User: The target is an acyltransferase from Solirubrobacterales.

Target sequence: MDLRRRIVARRFRSSIERHVRPAAFGAYGSGTVVHPPLHAPRREDVQVGDSTYVLSGAQLLTGGSGGGSTGRITVGSGTYLGRDLTIVAHELVEIGDDVMGSDRLYLADTELIPGPDGPVPSTPRPVRIGAGVFLGTGAMVLPGVTVGARSLVAAGAVVDRDVPPNAVVAGNPARVVRRFDPGAGGWVQPARD

Starting binder: MLSKAQRELAEVNRELQNGEIASPKEYFEKVEDVVMNSDDEEMKKEYREMEKFAKKLLKQWEQ

Advisor: All structures and binding changes here are computed predictions, not laboratory measurements.

User: The first variant makes E46H and M50E in the binder's third helix. E46 forms a salt bridge with target R83 but lies near the acidic D103, and M50 rests on target Y80 and M100. What happens?

Advisor: The pair is predicted to improve binding and becomes the working design. H46 touches target R83 and hydrogen-bonds to D103, while E50 keeps methionine's contacts and hydrogen-bonds to target S102. The new bonds may outweigh placing E50 near D103's negative charge.

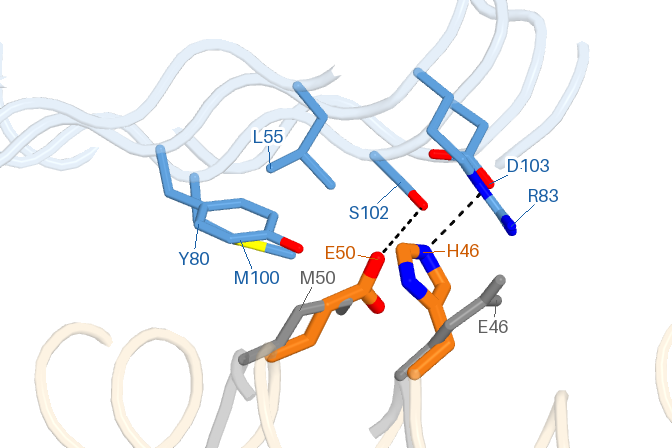
M50E and E46H near target Y80, R83, M100, S102 and D103, with old side chains gray, new ones orange and target residues blue. Here and below, any dashes link polar atoms that lie close in one sampled model; the discussion ignores those that don't recur across predictions.

User: What about Q17K and A22I? Q17, in the first helix, meets target A170 and G171; loop residue A22 grazes target R178 and W187.

Advisor: These are predicted to impair binding severely. No reliable pose emerges, so the cause is uncertain, though both edits bring longer or bulkier side chains near target arginines.

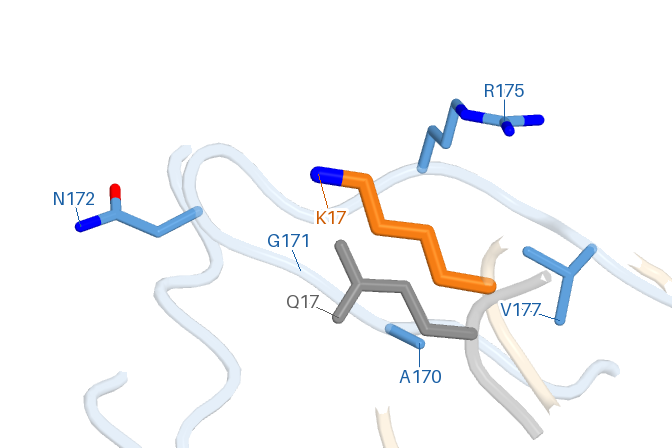
Q17K beside target A170, G171, R175 and V177.

User: And F28M with K56M? F28, in the second helix, lies against target F134 and L152, and K56 pairs with target D98.

Advisor: The complex is predicted to be strongly destabilized, and the binder's placement is uncertain. Giving up both an aromatic ring and a salt bridge is a plausible cause.

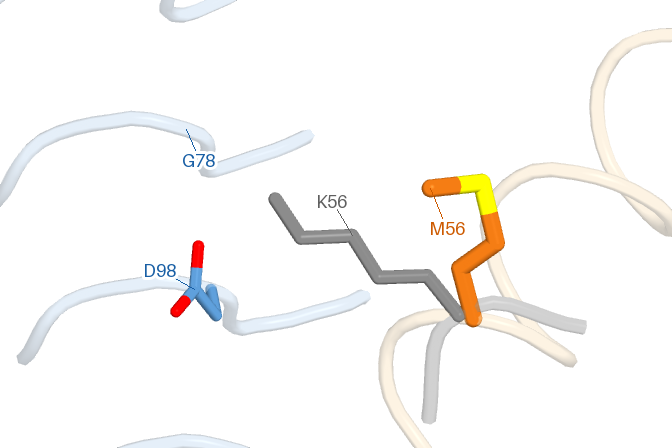
K56M overlaid on the working design's pose, near target G78 and D98.

User: Next are L16E and L57N. L16 touches target A154 and V168; L57 touches target M100, G132 and F134.

Advisor: Binding is predicted to be greatly impaired, with no dependable pose. Both edits put polar groups against largely nonpolar surfaces, which probably compensate poorly for the water those groups must shed.

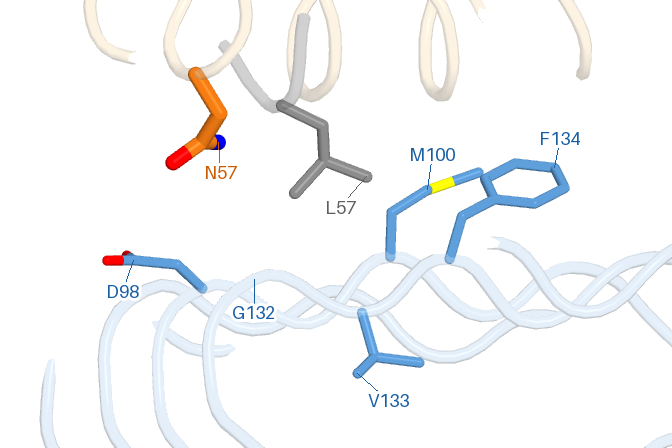
L57N overlaid on the working design's pose, near target M100, G132 and F134.

User: How do E50L and F53M fare? Both original residues contact target Y80 and M100, and E50 also bonds to target S102.

Advisor: They are predicted to destabilize the complex substantially. L50 keeps the packing without the hydrogen bond, and M53 leaves target Y80 for T79 and D98 while still touching M100. Losing the bond, the ring or both may explain it.

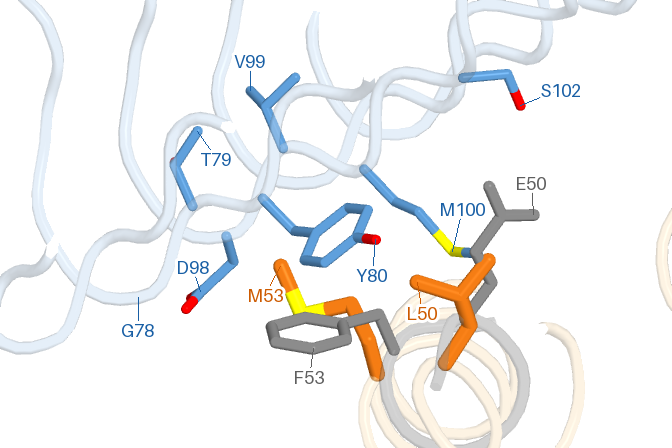
F53M and E50L among target T79, Y80, D98, M100 and S102.

User: Suppose E50L comes with A22G instead, again replacing the partner of target S102 and the alanine that brushes target R178 and W187?

Advisor: This is predicted to impair binding, though less severely. G22 remains peripheral, L50 lies on target Y80 and M100, and H46 loses its bond to target D103. Weaker polar contacts may be responsible, although glycine could also loosen the loop.

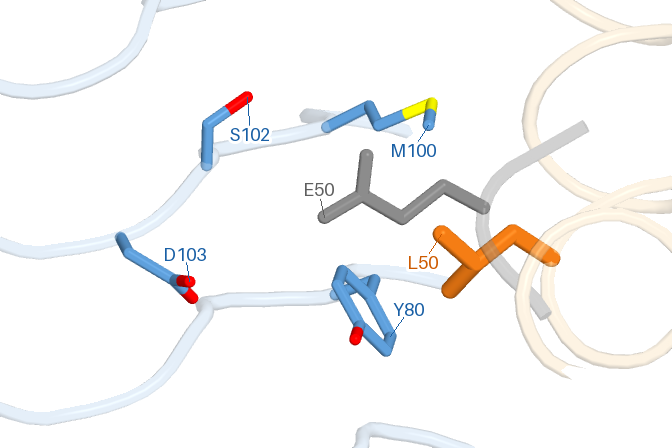
E50L near target Y80, M100, S102 and D103.

User: What of A54M and L57F? A54 has no consistent contact, and L57 sits on target M100, G132 and F134.

Advisor: Together they are predicted to stabilize the complex, and both join the working design. M54 reaches target F134, while F57 spans target M100, F134, R150, S151 and L152. The larger side chains probably cover this mostly hydrophobic patch more fully, even as E50 leaves target Y80 and M100.

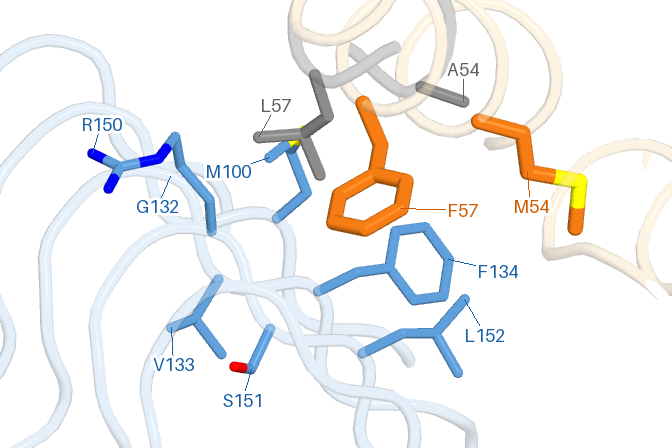
L57F and A54M by target M100, F134, R150, S151 and L152.

User: Now I21V and E50R. Loop residue I21 makes a backbone hydrogen bond with target R178, and E50 bonds to target S102 near D103.

Advisor: Impaired binding is predicted. Both hydrogen bonds survive and R50 touches target Y80 and M100, but L16 and Q17 lose contacts around target A170 and G171. Removing the like-charge pairing might have been expected to help, and the contacts offer no clear explanation.

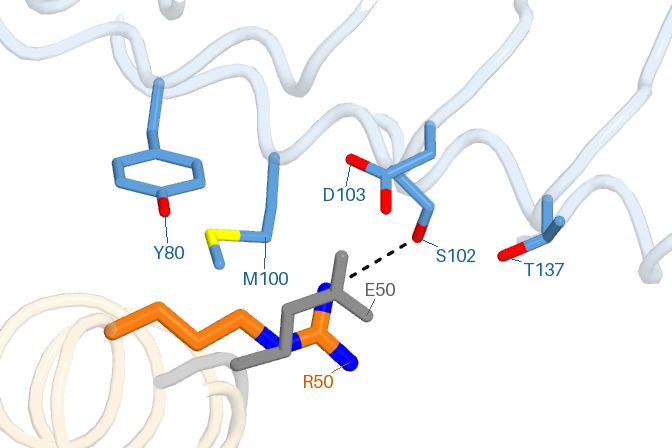
E50R beside target Y80, M100, S102 and D103.

User: And Y47W with F53R? Y47 makes no lasting contact, while F53 covers target Y80 and M100.

Advisor: The pair is predicted to impair binding sharply. W47 still finds no partner, R53 retains only target Y80, and E50 and K56 lose hydrogen bonds. A charged chain probably suits this nonpolar spot less well than a ring.

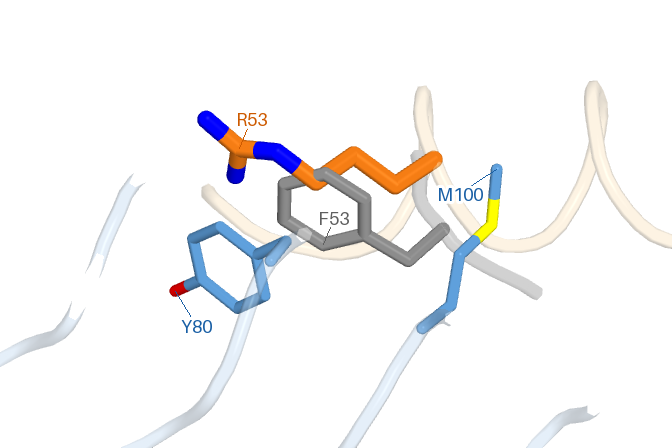
F53R near target Y80 and M100.

User: What about F28M and F53Y? F28 contacts target F134 and L152, and F53 target Y80 and M100.

Advisor: A large destabilization is predicted. M28 loses target L152, whereas binder Y53 keeps both partners and adds the target's own Y53. F28M is the likelier culprit, having now appeared in two poorly ranked variants, though never alone.

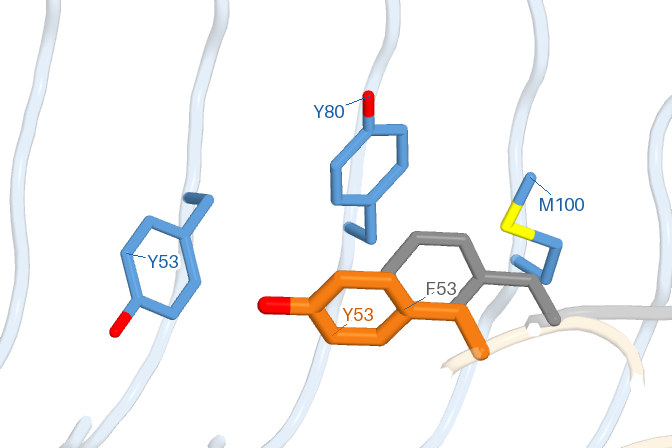
F53Y with target Y53, Y80 and M100.

User: Then I21N and F57V? I21 has its backbone bond with target R178, and F57 spans target M100, F134 and R150 through L152.

Advisor: These are predicted to impair binding heavily, and no trustworthy pose results. Valine is probably too small to replace the ring, and asparagine may also unsettle the loop.

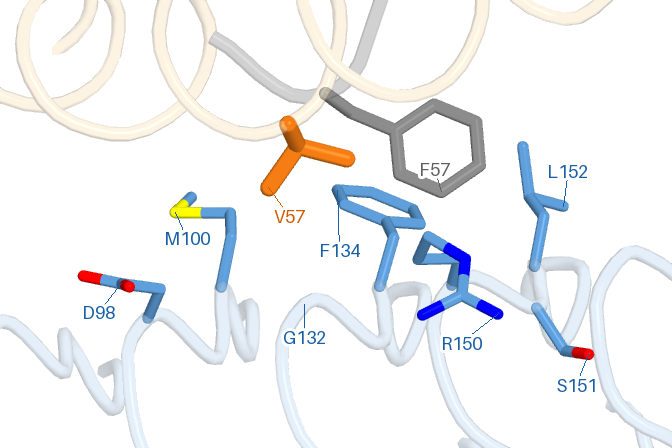
F57V near target M100, F134, R150 and L152.

User: How about F53Y with W61F? F53 rests on target Y80 and M100, and W61 now lies against target R150, N166, F180 and W187.

Advisor: The variant is predicted to improve binding and takes over as the working design. Both new rings keep the same partners, so contacts alone don't explain the gain. Tyrosine is evidently tolerated at 53 here, adding to the suspicion of F28M.

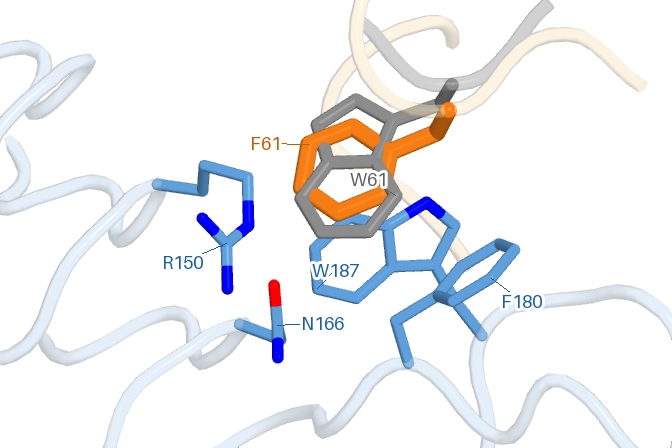
W61F among target R150, N166, F180 and W187.

User: And P24E with F57Y? P24, in the second helix, touches target L152, V168 and W187; F57 covers target M100, F134 and R150 through L152.

Advisor: They are predicted to destabilize the complex greatly. E24 hydrogen-bonds to target W187, and Y57 bonds to the backbone of target R150 but loses M100. The new bonds probably cannot repay burying a charge and a hydroxyl in hydrophobic surroundings.

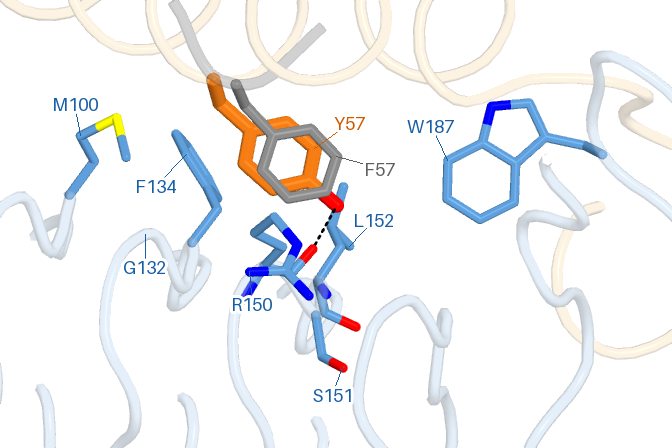
F57Y near target M100, F134, R150 and L152.

User: What do Y27F and F28Y do? Y27 touches target L152 and bonds to the backbone of A155, while F28 meets target F134 and L152.

Advisor: Moving the hydroxyl this way is predicted to impair binding. Neither ring keeps a consistent contact, and P24 loses target L152. The hydroxyl may anchor position 27 yet disturb nonpolar packing at 28.

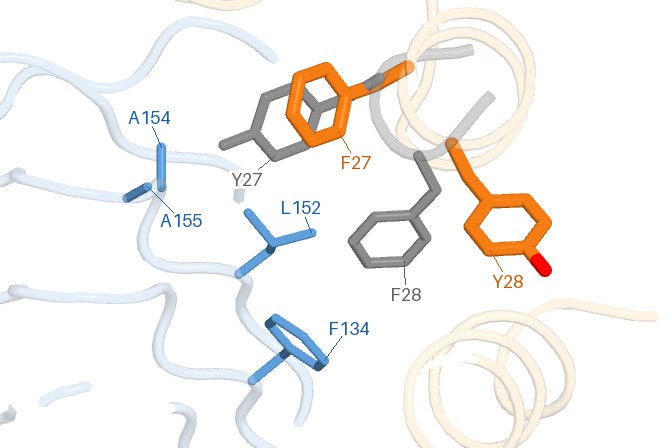
Y27F and F28Y beside target F134, L152 and A155.

User: Next, E50W and F57M? E50 bonds to target S102, and F57 reaches from target M100 and F134 to R150 through L152.

Advisor: Binding is predicted to be far more impaired than helped, a large net loss. The binder shifts: W50 lies on target Y80 and M100 without the bond, and M57 keeps only target M100 and F134. Added bulk at 50 and a missing ring at 57 could both contribute.

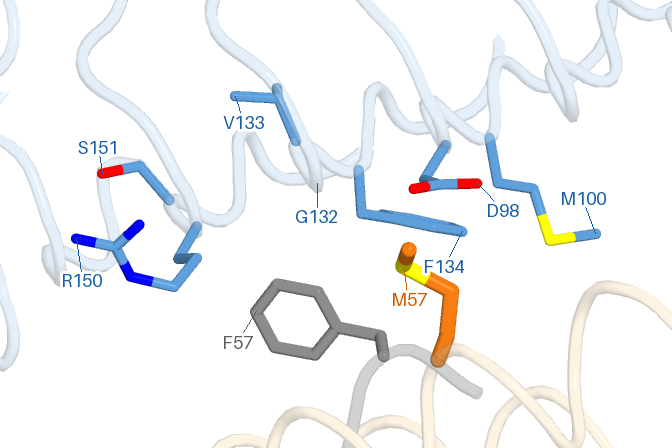
F57M near target M100, F134, R150 and S151.

User: And K52P with M54I? K52 has no regular target contact, and M54 touches target F134.

Advisor: Binding is predicted to stay about the same, so the working design is unchanged. I54 still meets target F134, suggesting that either hydrophobic side chain can serve. P52 stays off the interface and Y27 loses its contacts; the small net effect is surprising, since proline usually disrupts helices.

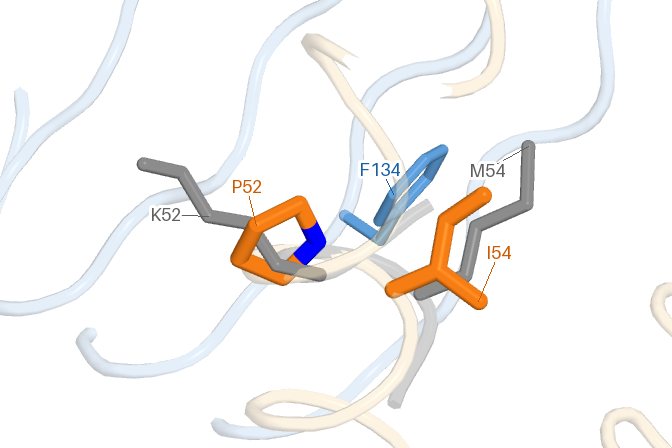
M54I and K52P, with target F134.

User: Which design is best overall?

Advisor: The one carrying E46H, M50E, F53Y, A54M, L57F and W61F. It is predicted to bind far better than the start, with a confidently modelled interface.

Final binder: MLSKAQRELAEVNRELQNGEIASPKEYFEKVEDVVMNSDDEEMKKHYREEEKYMKKFLKQFEQ

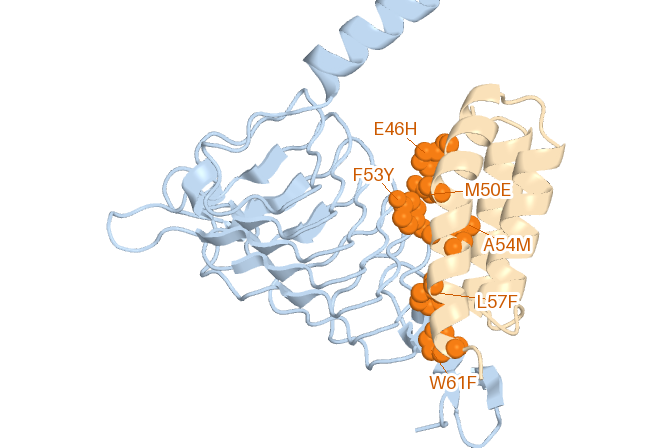
The final complex, with the target pale blue, the binder pale orange and side chains that differ from the start as orange spheres.

User: What does this target want from a binder?

Advisor: The edits came in pairs, so individual preferences are inferences. The predictions favor a hydrophobic center around target M100, F134 and L152, covered by binder F28 and F57, with methionine or isoleucine at 54. They also favor aromatic rings at 53, against target Y80 and M100, and at 61, against target R150, F180 and W187. Binder L16 and P24 supply nonpolar packing around target V168.

Around that center, the predictions favor specific polar pairings of binder with target: H46 with D103, E50 with S102, K56 with D98, Y27 with the A155 backbone, and the loop's backbone with R178.

They disfavor variants with charges at binder positions 16, 24 or 53, smaller or more polar residues at 57, replacements for F28, or leucine, arginine or tryptophan at 50. An extra hydrogen bond is not expected to be worth disrupting the hydrophobic packing.